Nanobody recognition of the strand surface of ribosomal protein uS17

A surface made of β-strands asks two things of a binder: hydrogen-bond partners for its exposed backbone, and a close fit to the side chains that project from it. At this site on small ribosomal subunit protein uS17, from candidate phyla bacteria, those side chains mix leucines and tyrosines with arginines, lysines and a glutamate. The binder is a 121-residue nanobody. All structures and outcomes here are inferred from computational predictions, and none is measured.

Target sequence: MRRLNGIIVSDKMNKTAVVEVAYLRLHSRYKKYYKVTKRFKAHNENNEYKVGDNVTIEETRPLSKEKRWKIIAKI

Starting nanobody: EVQLVESGGGLVQPGGSLRLSCAASGFISIFNGGAWYRQAPGKGRELVAGIDYGDRIIYADSVKGRFTISRDNAKNTLYLQMNSLRPEDTAVYYCAAPGRDLRLGRNILHWGQGTLVTVSS

Computed backbone of the complex, before any changes:
Amino acid sequence: MRRLNGIIVSDKMNKTAVVEVAYLRLHSRYKKYYKVTKRFKAHNENNEYKVGDNVTIEETRPLSKEKRWKIIAKI
Amino acid sequence: EVQLVESGGGLVQPGGSLRLSCAASGFISIFNGGAWYRQAPGKGRELVAGIDYGDRIIYADSVKGRFTISRDNAKNTLYLQMNSLRPEDTAVYYCAAPGRDLRLGRNILHWGQGTLVTVSS
Repeated sequence: MRRLNGIIVSDKMNKTAVVEVAYLRLHSRYKKYYKVTKRFKAHNENNEYKVGDNVTIEETRPLSKEKRWKIIAKI
Repeated sequence: EVQLVESGGGLVQPGGSLRLSCAASGFISIFNGGAWYRQAPGKGRELVAGIDYGDRIIYADSVKGRFTISRDNAKNTLYLQMNSLRPEDTAVYYCAAPGRDLRLGRNILHWGQGTLVTVSS
């Protein structure tokens, strides 16, 4: 299971947080790294994690069409 | 405060070795990827080595076989082992990693202050 660290930018949905992550991606042709920023919906059991929390998210089976991640830890 | 802090630079003879470290703090995560760059006097900054969140690694052709990038996710630290150093490796070495900048409210590519490596007889 792949993991990423990110920050919660929205906690308004029941049992779901929006987590913004930044990571480096290889540009295969020019062999350069560039920053990619994405927002993922992640499962937020018991609505425990709040906006501003730094969290680790882990890939999981799809919980819904758009929710394929879960929060496993606060950093 | 979020920051990247490089260490391990110094003066070394040709053929010598150095190990650079880059400690990330705050909202910068080496887990999401990291890279080493260098800048020699009078030249532009160039990529030396990088590792992405999926453990894919690239090296500049000039350092392949001599330098090794690695990371310790538990320590949030990026490393560059530099062996068989040559005078042309003389440069300031910078690490870079993605992370949130709370002042700007967005993710940016963070840079360290740099560590000087001098390879000289």

Numbering runs sequentially along each chain and follows no antibody scheme. Target residues are always marked as such, and all others belong to the binder. At the start, CDR1 lies against target R3, L4 and N5, CDR2 reaches target R2, Y23 and Y33, and CDR3 meets target I7, E20 and A22 through L24. Each candidate is compared with its parent, the best design up to that point.

1. N32A+G33F+I51W: a worse binder, by prediction. In the parent, N32 hydrogen-bonds to the backbone of target N5, A22 and L24, while G33 and I51 only graze the target. Alanine lacks the side-chain amide, and the two new rings may crowd their surroundings. The candidate cannot be placed reliably on the target, so both explanations are conjecture.

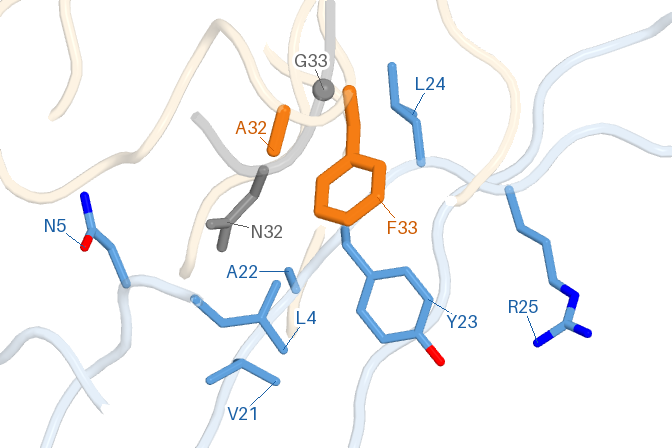
N32A and G33F laid onto the parent's pose near target N5, A22 and L24, with old side chains gray, new ones orange and target residues blue. Here and below, any dashes link polar atoms that lie close in one sampled model; the discussion ignores those that don't recur across predictions.

2. The predicted outcome of N32F+Y53L+N107S is a loss of binding. The parent uses N32 to bond to target backbone, Y53 to cover target R2, L4 and Y23, and N107 to hydrogen-bond to target E20. All three loops thus lose a contacting side chain at once. No trustworthy pose emerges, and the loss cannot be assigned to any one change.

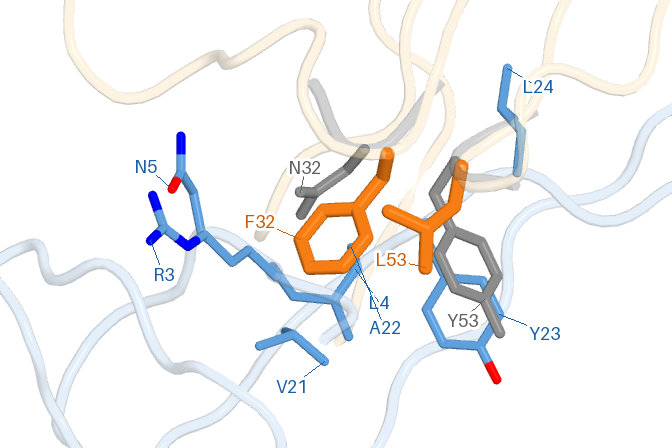
N32F and Y53L superimposed on the parent's pose beside target L4, N5 and Y23.

3. The binder bearing I108Q is predicted to outperform the parent by a wide margin. Isoleucine and glutamine alike only brush target K35, so local contacts do not explain the gain. Elsewhere, Y37 gains a hydrogen bond to the backbone of target Y33, F31 meets target T56, and P98 meets target K35. K64 no longer sits near the like charge of target K31, while F27 leaves target N54 and G50 loses its bond to target Y33. The benefit may come from this general resettling. I108Q is carried forward.

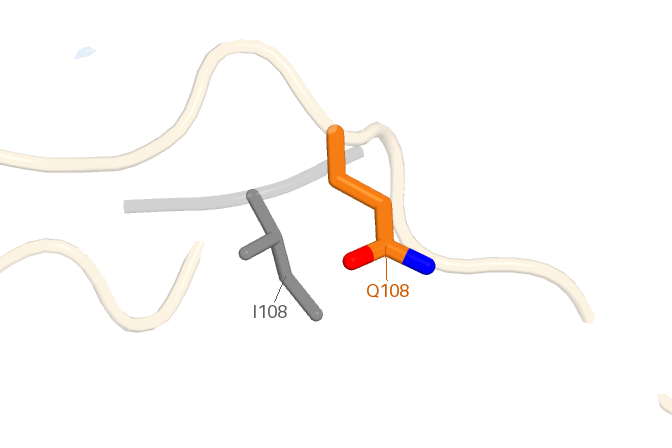
I108Q, with the old binder laid onto the new pose and no target residue near enough to draw.

4. F31Q+G34W+G54W+P98M: a far worse binder in the prediction. In the parent, F31 rests on target R3, L4, N5 and T56, and P98 on target A22, Y23, L24 and K35. Both are replaced, and two glycines at the fringe of the interface become tryptophans. That bulk could obstruct the fit, but there is no dependable pose to show it.

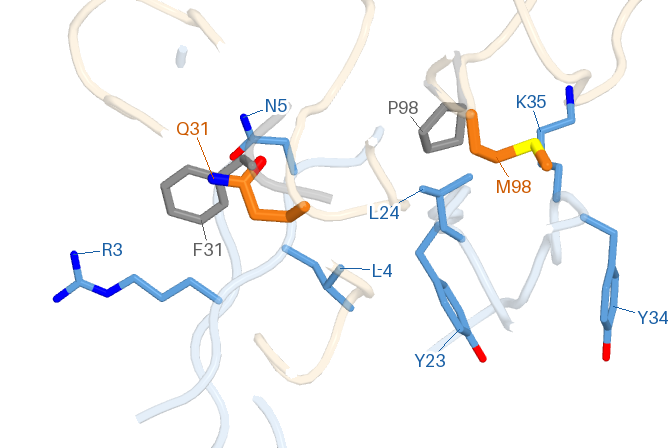
P98M and F31Q laid onto the parent's pose, with target R3, L4, N5, Y23 and L24.

5. The outcome of Y53I is a large loss of predicted binding. Isoleucine keeps the contacts with target L4 and Y23 but loses the one with target R2. An aromatic ring offers an arginine a broad, polarizable face that a short branched chain cannot supply. Since this change stands alone, it suggests that hydrophobicity is not enough here and that the tyrosine's reach matters.

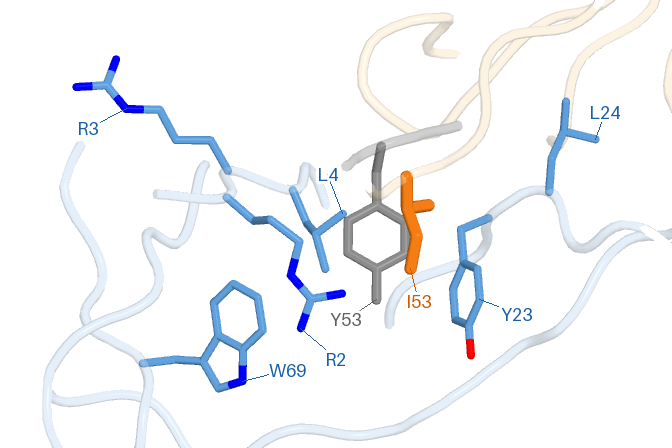
Y53I among target R2, L4 and Y23.

6. The binder bearing S29H+G54D+D101K+R106L is expected to underperform the parent. H29 lies against target N5 and I75 but gives up the serine's hydrogen bond to target N5. D54 gains a salt bridge to target R2, and positions 101 and 106 stay peripheral. F31 also leaves target T56, and N107 loses a backbone hydrogen bond with target K35. The new ion pair apparently does not offset the other effects.

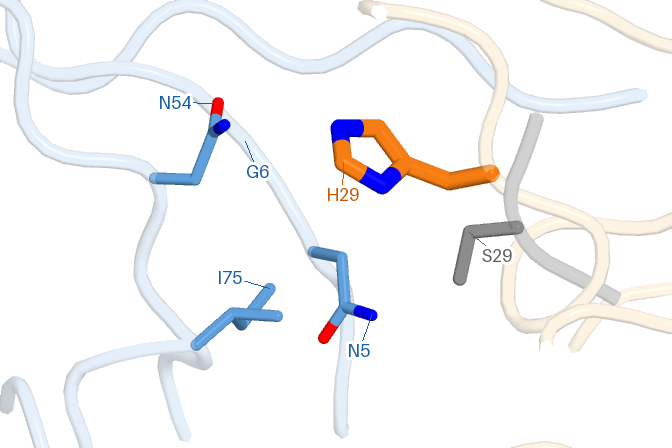
S29H beside target N5, N54 and I75.

7. S29D+F31V+G54E+R100Y: a better binder, as modelled. D29 keeps the hydrogen bond to target N5 and packs against it, while the smaller V31 retains target R3 and N5. E54 brings an acidic chain against target R2, and Y100 settles on target I7, where the parent's arginine has no stable contact. N107 trades its backbone bond with target K35 for a hydrogen bond to target E20 and contact with target A22. Several of these pairings are chemically sensible, though none is tested alone. All four changes pass into the parent.

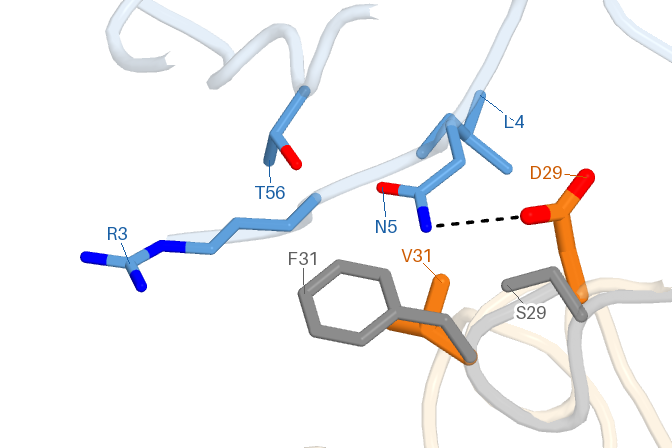
F31V and S29D against target R3, L4, N5 and T56.

8. The computed outcome of I58Y is a gain in binding. Isoleucine touches target L26 and Y33, whereas tyrosine touches target L26 and K31. The longer, flatter side chain plausibly suits the lysine's hydrocarbon stem while still covering the leucine. The change is kept.

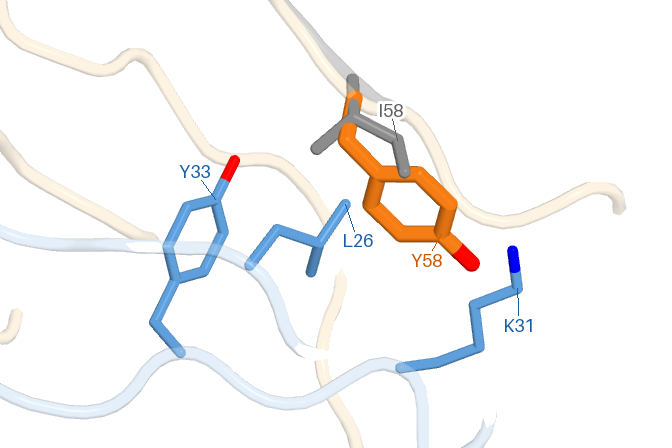
I58Y with target L26, K31 and Y33.

9. The binder bearing D29Y+G34D+Y53P+N107R is predicted to fall far below the parent. Y29 hydrogen-bonds to target N54 in place of target N5, and D34 puts a charge near the nonpolar target L24. P53 loses target R2, and R107 loses target E20 and A22, although Y100 picks up a bond to that glutamate. The loss at position 53 echoes candidate 5, but the other changes may contribute.

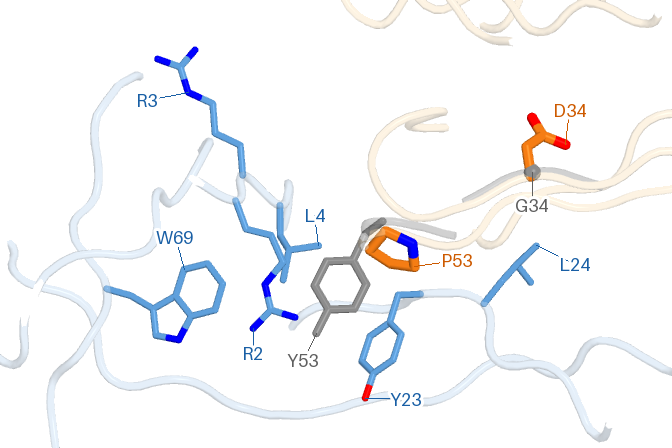
Y53P and G34D near target R2, L4, Y23 and L24.

10. Y53I+E54D+N107D: a much weaker predicted binder. I53 again fails to reach target R2, while D54 preserves the salt bridge that E54 makes to it in this parent. D107 loses target E20 and A22, perhaps because the two carboxylates repel. Y53I is costly even alone, and an ion pair next door does not appear to replace the ring.

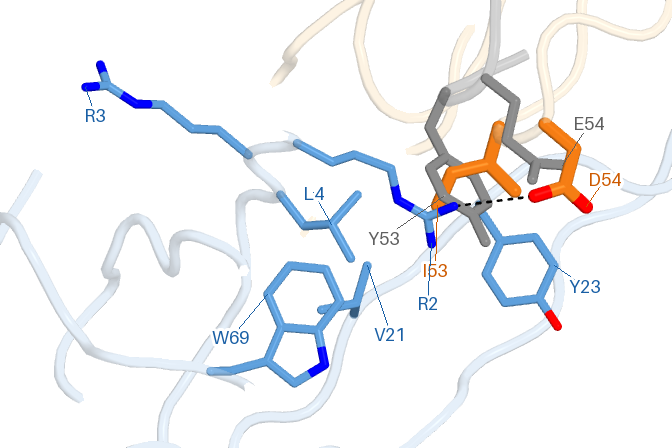
Y53I and E54D beside target R2, L4 and Y23.

11. The modelled outcome of F27R+D29S+Q108I is a gain in binding. R27 largely lets go of target N54, S29 holds target N5 as the aspartate does, and I108 remains marginal to target K35. These contacts leave the gain unexplained. Positions 29 and 108 return to their starting residues, so the glutamine favored in candidate 3 is not indispensable in this setting. This candidate becomes the parent.

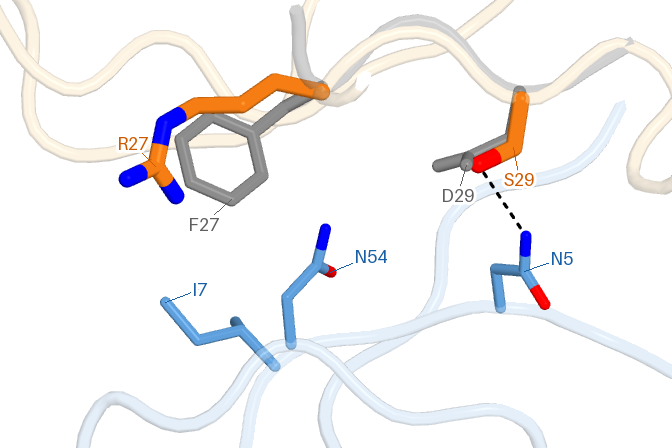
D29S and F27R near target N5, I7 and N54.

12. The binder bearing V31I+Y58V+N107H is predicted to perform like the parent. I31 keeps target R3 and N5, while V58 keeps target L26 but loses target K31. H107 preserves the hydrogen bond to target E20 and spreads over target E20, V21 and A22. A gain at position 107 may balance a loss at 58. The parent stands.

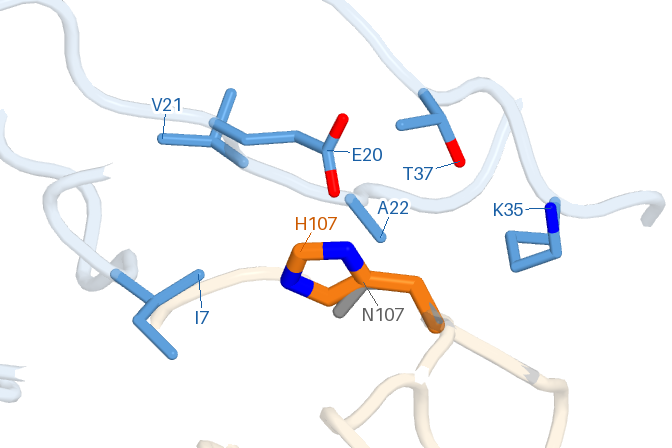
N107H with target E20, V21 and A22.

13. G26Y+D52W+Y53V+E54Q: a far worse binder, as computed. Y26 gains target I75, and W52 lies across target L24, L26 and Y33. However, V53 loses target Y23 and scarcely reaches target R2 and L4, and Q54 slips from target R2. V31, N32 and Y37 also lose interactions. New aromatic contacts elsewhere seem unable to make up for the disruption around position 53.

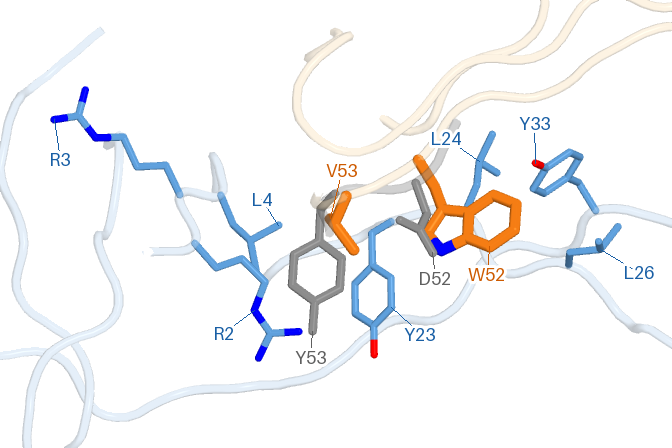
Y53V and D52W among target R2, L4, Y23, L24, L26 and Y33.

14. The expected outcome of G50V is a loss of binding. In this parent, the backbone of G50 again hydrogen-bonds to target Y33, and valine replaces that bond with nonpolar contact. Y37 shifts its own bond from the backbone of target Y33 to the side chain, L47 leaves target K31, and V31 leaves target R3. Glycine probably provides room for the target tyrosine to seat itself.

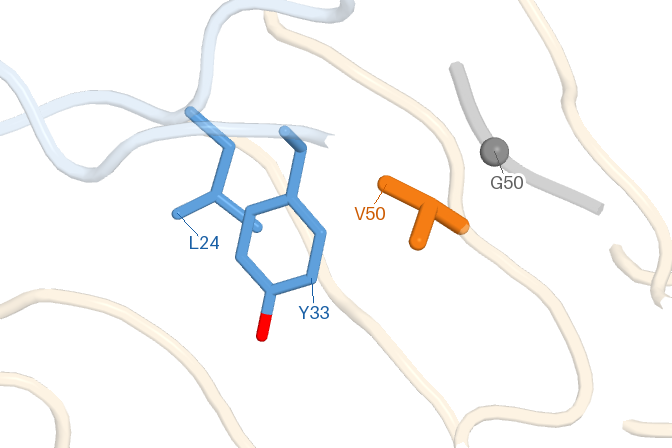
G50V next to target L24 and Y33.

15. The binder bearing A35L+P98M+Y100R+N107F roughly matches the parent in predicted binding. L35 adds target L24, M98 adds target K35, and R100 keeps target I7. F107 covers target G6, I7, E20, V21 and A22 and makes a backbone bond to target K35, but forfeits the hydrogen bond to target E20. Y37 also loses its bond to target Y33. Wider packing may merely repay the lost polar interactions, and the changes are not kept.

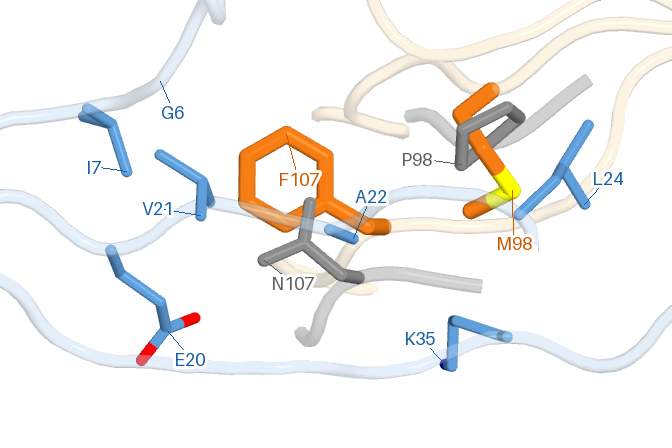
N107F and P98M with target I7, E20, A22, L24 and K35.

16. E54Q+Y58F+L109V: no real change in predicted binding. Q54 engages target R2 through a backbone hydrogen bond, F58 covers target L26 and K31 as tyrosine does, and V109 meets target K35, while Y100 leaves target I7. Neither the charge at 54 nor the hydroxyl at 58 appears essential in this combination. The parent is retained.

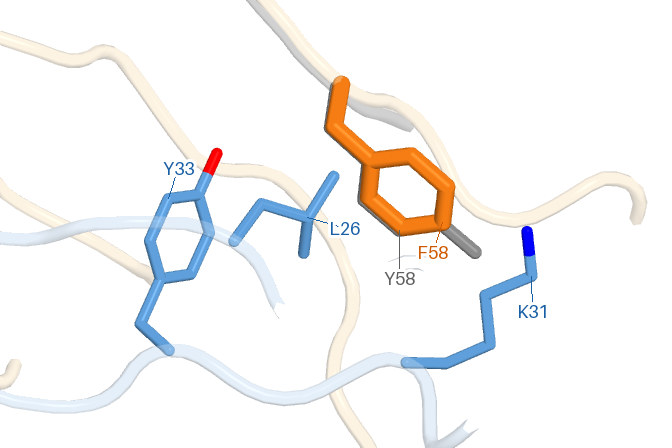
Y58F beside target L26, K31 and Y33.

The best design overall is candidate 11, which differs from the start by F27R+F31V+G54E+I58Y+R100Y. It is predicted to bind far better than the start, and its interface is modelled with confidence.

Final sequence: EVQLVESGGGLVQPGGSLRLSCAASGRISIVNGGAWYRQAPGKGRELVAGIDYEDRIYYADSVKGRFTISRDNAKNTLYLQMNSLRPEDTAVYYCAAPGYDLRLGRNILHWGQGTLVTVSS

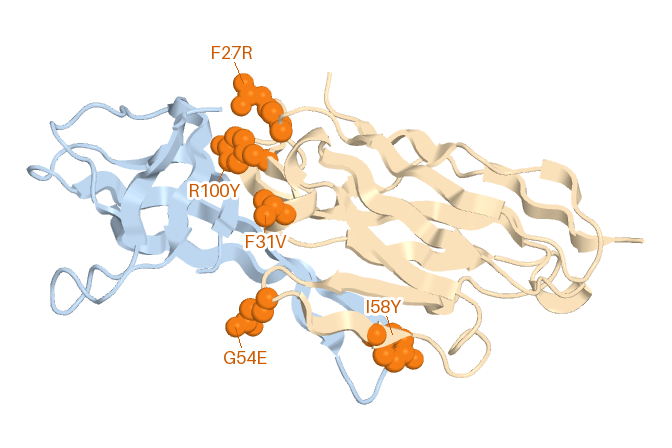
The whole final complex, with the target pale blue, the binder pale orange and side chains that differ from the start as orange spheres.

Against this target, the predictions favor two aromatic residues in CDR2: tyrosine at 53, spanning target R2, L4 and Y23, and tyrosine or perhaps phenylalanine at 58, covering target L26 and K31. They also favor glycine at 50, where target Y33 sits among A35, Y37 and L47. Single changes support the choices at 50, 53 and 58.

The remaining preferences are less certain because they rest on grouped changes. The favored designs keep N32 bonded to the target backbone, a small hydrogen-bonding residue at 29 for target N5, and nonpolar side chains at 31 and 98. Glutamate or glutamine serves at 54, tyrosine or arginine can cover target I7 from 100, and asparagine or histidine at 107 bonds to target E20, with phenylalanine also tolerated in combination. The predictions argue against aliphatic residues at 53, added bulk at 50 and, more tentatively, charge at 107. They give little reason to add large side chains simply for more contact when existing hydrogen bonds are the price.